# Designing a minibinder for a HalOD1 output domain

The target is the HalOD1 output domain-containing protein from Halegenticoccus soli.

Target sequence: MTTEETPRESDPSRYRLRPFELPSEGVYFAVAAAKNCSPLELQPLDVAIDPDALDALFRSDRGAEALRLTFRYCGREVVVSPDEIRVCDRRAAEPEPVDD

Starting binder: SNAYYLSAATRYGEYMEKVEILREKIVELKKKVLELMKASSETAEELREEIEEMIEELKEEIEEVAKMGGFDSVAFRSVKLELRVIIKMFNALQ

A model of the two together, with the target as the first chain:
């Protein structure tokens, strides 16, 4: 039996998008805040996701869409919603048991 | 016909080469702004002037690339995004 403890997300970082701020811009600031570093220290976002596709997905889609997009960037799980970005300090949970 | 196609391919190659140069300049600019964040007040003045020059040069080059025959790319748009983030950080240090 392994004695490893499963990592848990305990205090997700939340970043409120400002008016006219694009999600692609907000991801830099949200992730930097969660990592306690500068946005300038982060890899370019386009290594993880197409920033224009991200922005287009959340652009002017009226009707209060409950859209959520999750991707990994800079070692974190990033969850984008219409007005908020959450950055989870969580590695993938314990590996699923191998059934092969 | 064939000469026309070869000319278009050459122009796209020049476009992508310029985009790559812009990406390299973004990396150098990030390093300079990070240096400014750690600089003493005396050293900071010289770094600010250098950074302002680098930003203005990048803006001019971005405008040149934007006008190159209607080409566009994820890489080029990423350069513009990166520069917007850098400028926000630089202005916060002023």
């Amino acid at each position: 039996m392994t004695t490893e403890e499963t990592p848990r997300e305990s205090d997700p970082s939340r970043y409120r998008l400002r008016p006219f701020e694009l999600p692609s811009e907000g991801v830099y600031f949200a992730v930097a805040a969660a990592k306690n570093c500068s946005p300038l220290e982060l890899q370019p976002l386009d290594v993880a996701i197409d920033p224009d596709a991200l922005d287009a997905l959340f652009r002017s889609d009226r009707g209060a869409e409950a859209l959520r997009l999750t991707f990994r960037y800079c070692g974190r799980e990033v969850v984008v919603s219409p007005d908020e970005i959450r950055v989870c300090d969580r590695r993938a949970a314990e590996p699923e048991p191998v059934d092969d | 016909s064939n000469a026309y196609y070869l000319s278009a391919a050459t122009r796209y190659g020049e476009y992508m080469e310029k985009v790559e140069i812009l990406r390299e300049k973004i990396v150098e600019l990030k390093k300079k702004v990070l240096e400014l964040m750690k600089a003493s007040s005396e050293t900071a003045e010289e770094l600010r002037e250098e950074i302002e020059e680098m930003i203005e040069e990048l803006k001019e080059e971005i405008e040149e690339v934007a006008k190159m025959g209607g080409f566009d790319s994820v890489a080029f748009r990423s350069v513009k995004l990166e520069l917007r983030v850098i400028i926000k950080m630089f202005n916060a240090l002023q």

Every structure and binding outcome here is a prediction from modelling, not a measurement.

## Around the target's D46

The first mutant is V74F, in binder helix 3, where valine only grazes the target's D46 and D50. Predicted binding is far weaker than in the incumbent, the best design so far. F74 grazes the same residues, while binder S78 no longer rests against D46. The ring may crowd this acidic patch.

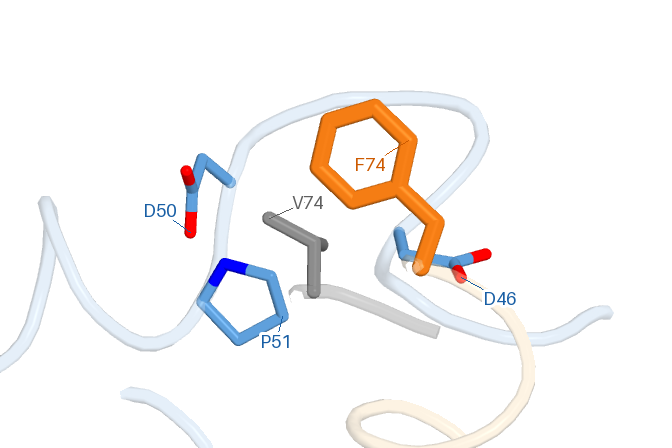
Binder edit V74F near target D46, D50 and P51, with the old side chain gray, the new one orange and target residues blue. The close-ups each come from a single predicted structure, whose polar contacts are dashed; some don't hold up in repeat predictions, and the text doesn't count them.

R23K/V74A/I86M changes R23 in helix 1, which forms a salt bridge with target D46, along with V74 and I86, which lies against target L40. Together the edits sharply lower predicted affinity. M86 keeps L40 and A74 brushes D46, but K23 finds no lasting partner. The lost bridge is a plausible cause, though it is not tested alone.

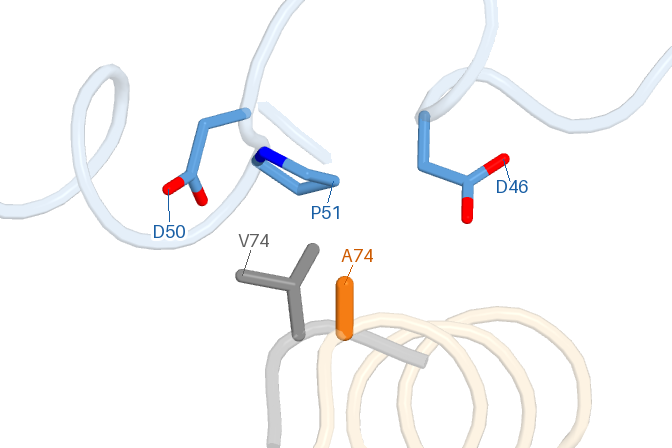
Binder edit V74A near target D46, D50 and P51.

S78N replaces a serine that touches and hydrogen-bonds to target D46. This mutant's predicted binding outperforms the incumbent's, so it takes over. N78 hydrogen-bonds to the D46 backbone, and binder K30 now meets target L40. The longer amide may be better placed to bond with this stretch of main chain.

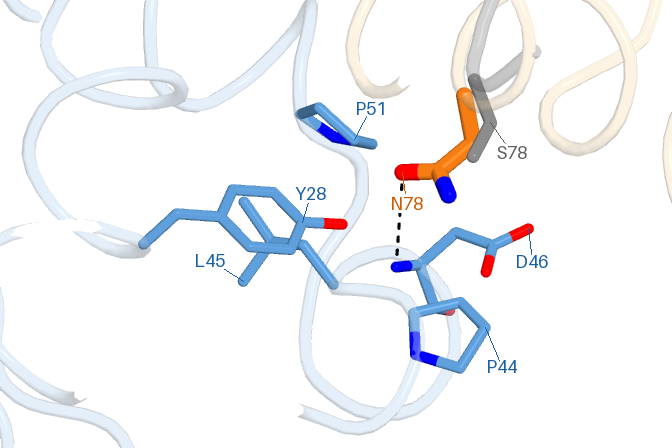
Binder edit S78N among target Y28, P44, L45, D46 and P51.

## Along binder helix 3

In R84N/V85K/K88R, the outgoing R84 and K88 both form salt bridges with target E25. K88 also touches F29, and V85 sits against Y28 and F29. Predicted binding is greatly reduced. The binder docks differently: N84 has no steady partner, K85 bonds to the backbone of target L40 and L42, and R88 pairs with D52. Losing a bridge while putting charge on an aromatic surface may disfavor the original arrangement.

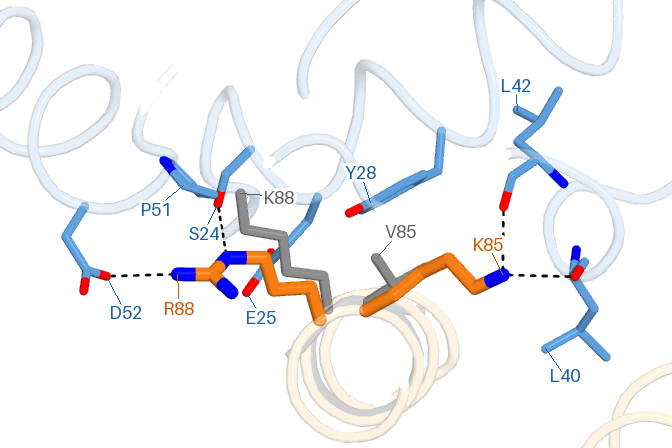
Binder edits K88R and V85K near target E25, Y28, L40 and D52, with the incumbent overlaid on the mutant's pose.

N78L swaps the asparagine bonded to the target's D46 backbone for leucine. The modelled interaction is undermined. L78 touches P44 and D46 but cannot hydrogen-bond through its side chain, and binder L81 loses target L45. Polar bonding seems to matter more here than hydrophobic contact.

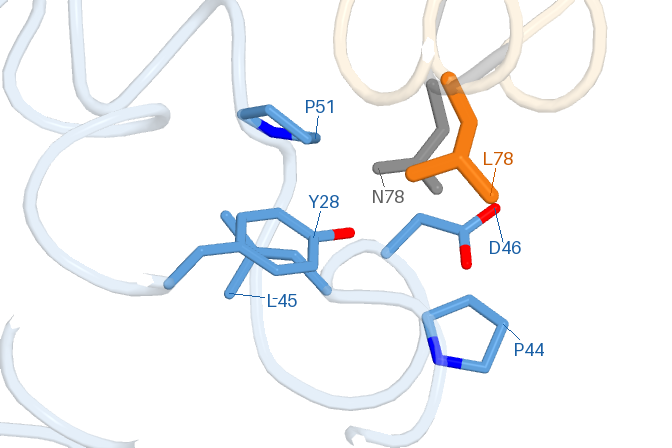
Binder edit N78L among target Y28, P44, L45, D46 and P51.

V74P/K88R/M89V alters V74, which in the incumbent rests against target D46 and D50; K88, beside E25 and F29; and M89, which covers F29, P39 and L40. This form is predicted to grip about as tightly, and the incumbent stays. R88 keeps E25 and F29, adds a salt bridge with E21 and hydrogen-bonds to Y15, though it approaches the positively charged R18. V89 retains methionine's partners, while P74 only skims D52. Gains at 88 may offset losses at 74.

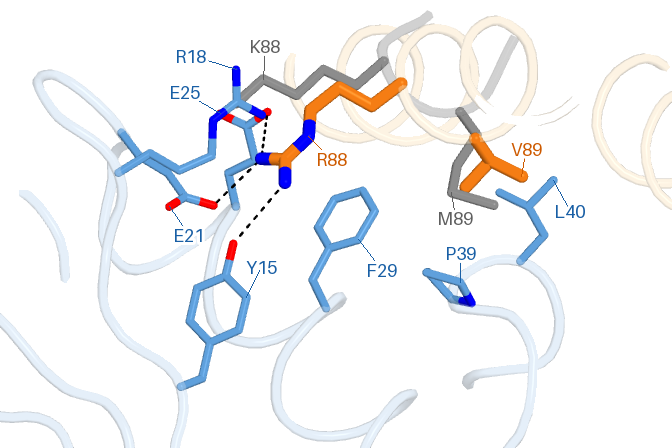
Binder edits K88R and M89V near target Y15, R18, E21, E25, F29, P39 and L40.

## The face around the target's Y28

N78A/R84Q/I86F changes the binder residues that bond to the D46 backbone, pair with E25 and touch L40, respectively. Predicted binding is much weaker than the incumbent's. The modelled placement is too uncertain to assign new contacts. Giving up both a hydrogen bond and a charge pair could contribute.

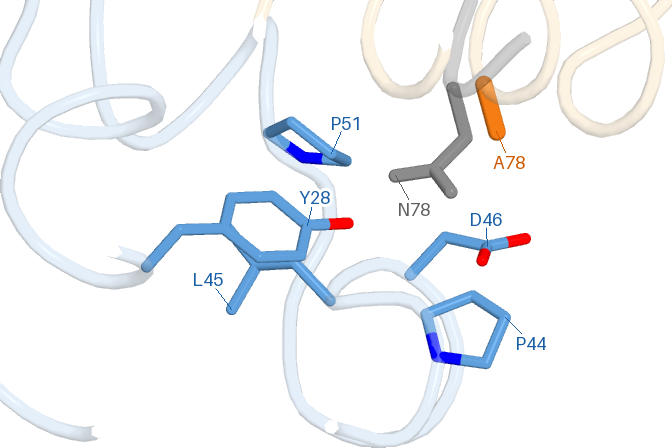
Binder edit N78A near target Y28, P44, L45, D46 and P51.

R77D/E82Y/R84F replaces R77, which forms salt bridges with target D50 and D52; E82, which hydrogen-bonds to Y28 and touches P44; and R84, the partner of E25. Predicted affinity falls far below baseline. No reliable docking emerges, so any explanation is tentative, but an aspartate at 77 would be expected to repel the acids that arginine attracts.

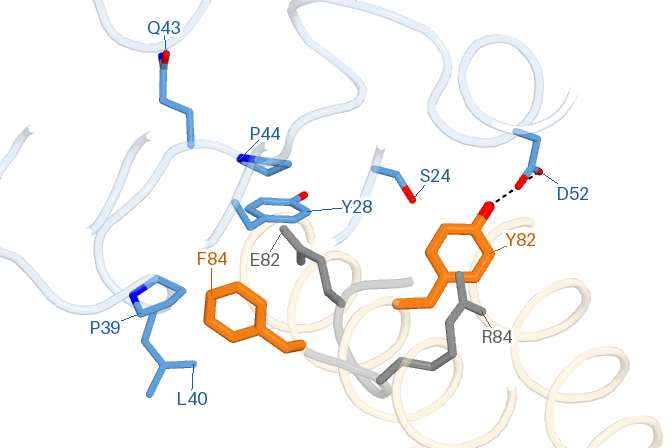
Binder edits E82Y and R84F near target S24, Y28, L40, P44 and D52.

L81Y/E82N/K88R revisits E82 and K88 and changes L81, which nestles among target S24, E25, Y28, L45 and P51. The mutant's predicted binding badly underperforms the incumbent's. Its position on the target is unresolved. Tyrosine may be too bulky for leucine's niche, and asparagine too short to reach Y28.

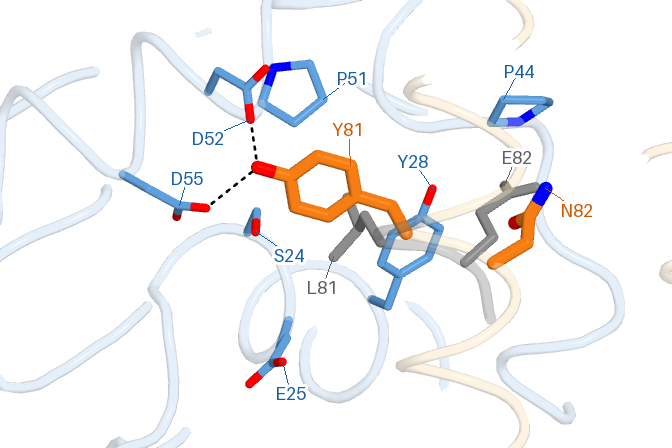
Binder edits L81Y and E82N near target S24, E25, Y28, P44 and P51.

L81V/E82Q/M89L makes more conservative changes to that niche, the Y28 hydrogen bond and the contact with F29, P39 and L40. Following these edits, predicted binding is heavily reduced. Again the docking is uncertain. Valine may underfill the niche, but the three effects cannot be separated.

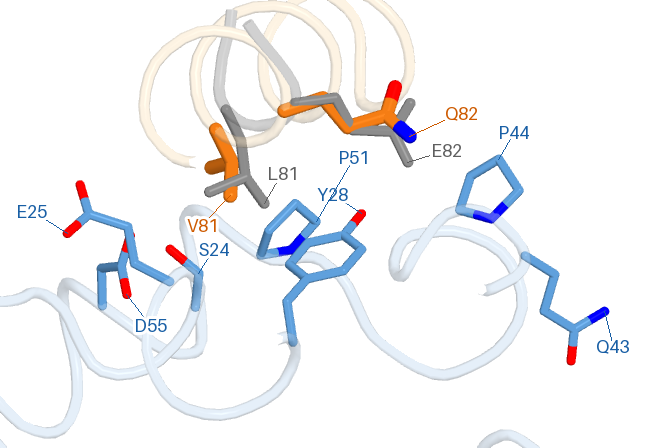
Binder edits L81V and E82Q near target S24, E25, Y28, P44 and P51.

## Across binder helices 1 and 3

L34M/A75F/L81I changes L34 in helix 1, which touches target L40 and E41; A75, which brushes D46; and L81 in its niche. The predicted interaction is weakened. M34 loses E41 and I81 loses L45, although F75 settles against D46, binder N78 reaches Y28 and P51, and R84 meets target L22. These additions apparently fail to make up for the leucines' fit.

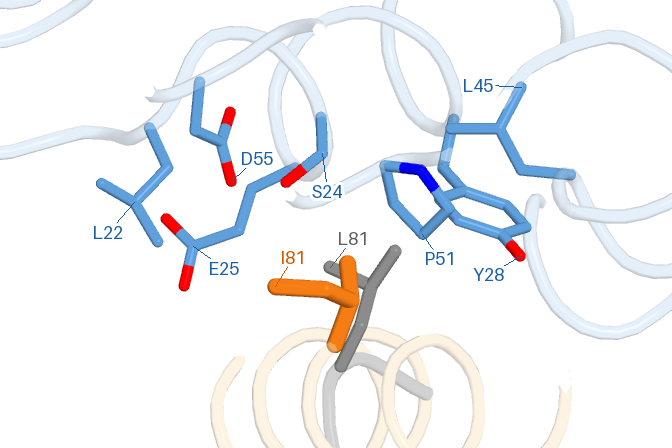
Binder edit L81I among target L22, S24, E25, Y28, L45 and P51.

R77K/N78Y/R84V alters the binder's links to D50 and D52, the D46 backbone and E25. This form is predicted to grip far less tightly. Its placement is too doubtful to read contacts from. Lysine preserves the charge at 77, but losing the amide at 78 and the charge at 84 may be costly.

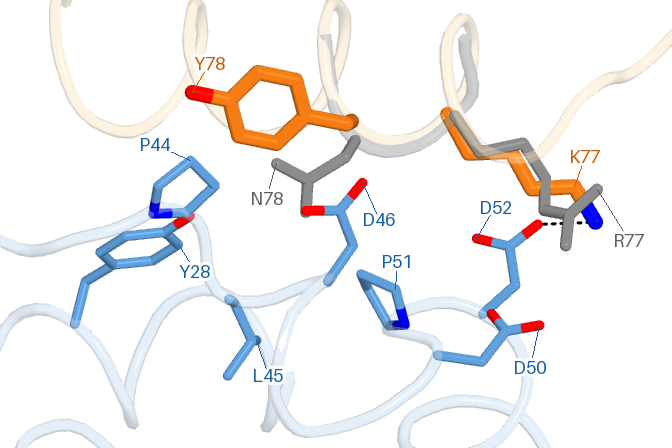
Binder edits N78Y and R77K near target Y28, D46, D50, P51 and D52.

K30H replaces a helix 1 lysine that lies along target L40. The predicted bond with the target is far weaker than in the incumbent. H30 touches L40 and E41 and hydrogen-bonds to S38, and helix 3 picks up contacts too. However, binder V33 and L34 both lose L40, and L34 loses E41. The ring probably displaces its hydrophobic neighbors from the loop.

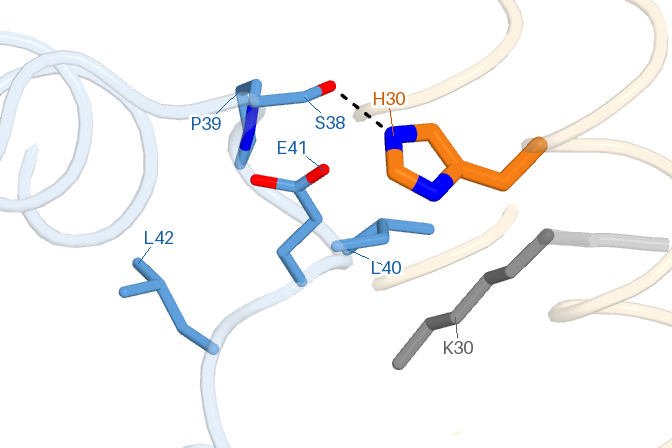
Binder edit K30H beside target S38, P39, L40, E41 and L42.

L36Y/K88R/M89V changes L36 in helix 1, which has no persistent target contact, along with K88 beside E25 and F29, and M89 over F29, P39 and L40. The edits raise predicted affinity, and this mutant becomes the incumbent. R88 again links Y15, E21 and E25 despite nearby R18, V89 keeps the hydrophobic patch, and Y36 stays clear of the target.

Arginine's broad guanidinium group may suit this polar cluster. Yet the same edits at 88 and 89 only tied when combined with V74P. Keeping V74 or an indirect effect of Y36 could explain the difference, so no single edit earns the credit.

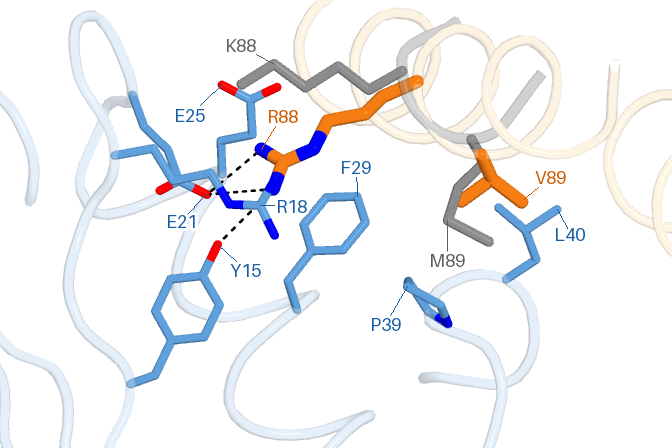
Binder edits K88R and M89V beside target Y15, R18, E21, E25, F29, P39 and L40.

## Binder positions 81 and 82

L81S puts a small polar residue in place of the leucine surrounded by target S24, E25, Y28, L45 and P51. Predicted binding falls far short of the new incumbent's. S81 retains only P51, and binder E82 loses Y28. Leucine likely both fills the niche and helps hold its neighbor in position.

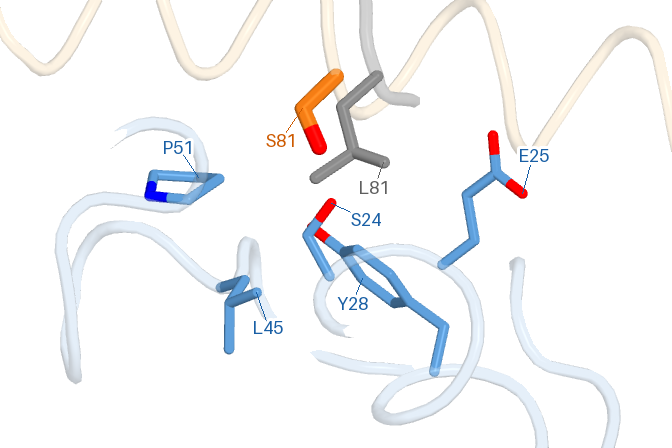
Binder edit L81S among target S24, E25, Y28, L45 and P51.

E82Y, now on its own, replaces the glutamate that hydrogen-bonds to target Y28 and touches P44. Modelled binding is reduced. Y82 merely skims Y28, binder L34 loses E41, and V74 loses D46 and D50, although N78 gains a hydrogen bond to D46. A carboxylate seems a better partner for the Y28 hydroxyl than another ring.

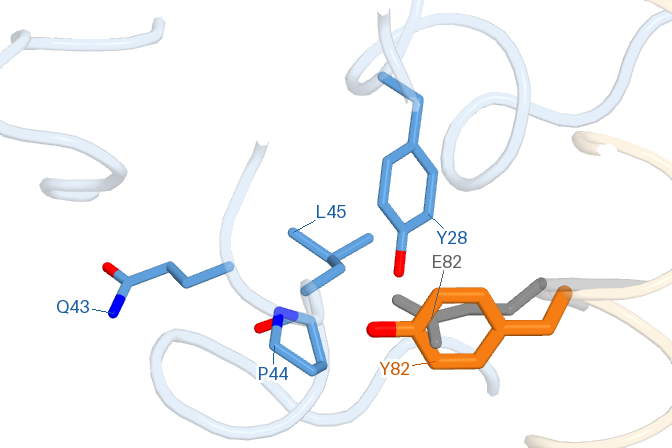
Binder edit E82Y near target Y28, Q43, P44 and L45.

## The interface as a whole

The best design carries L36Y/S78N/K88R/M89V. It is predicted to bind better than the starting binder, with a confidently modelled interface.

Final binder: SNAYYLSAATRYGEYMEKVEILREKIVELKKKVLEYMKASSETAEELREEIEEMIEELKEEIEEVAKMGGFDSVAFRNVKLELRVIIRVFNALQ

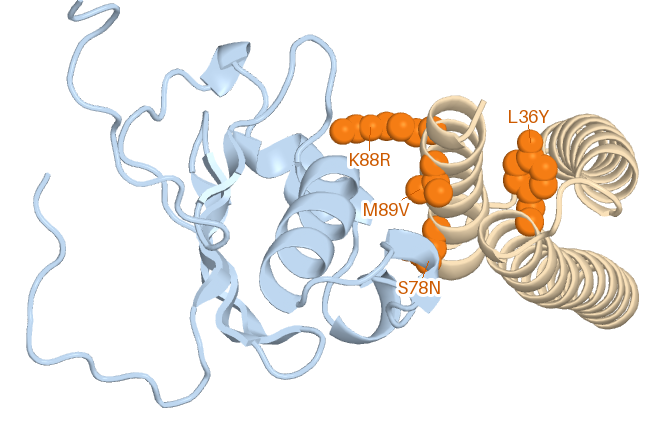
The final complex, with the target pale blue, the binder pale orange and side chains that differ from the start shown as orange spheres.

The predictions favor a hydrophobic core with well-placed polar partners. On the binder, they favor leucine at 81 in the niche beside target Y28, glutamate at 82 to bond with that tyrosine, and asparagine at 78 for the D46 backbone. Nonpolar residues at 33, 34, 85, 86 and 89 cover target Y28, F29, P39 and L40, with K30 alongside L40.

Around this core, the favored design offers positive charge to the target's acids: R23 to D46, R77 to D50 and D52, and R88 to E21 and E25. R84 also seems worth keeping, since every mutant replacing it fares much worse. Support for all these arginines comes from combined edits and is less direct.

The predictions argue against phenylalanine at 74, histidine at 30, leucine at 78, serine at 81 and tyrosine at 82, each of which loses on its own. More generally, they disfavor new contacts that come at the expense of the existing fit around target Y28, L40 and D46.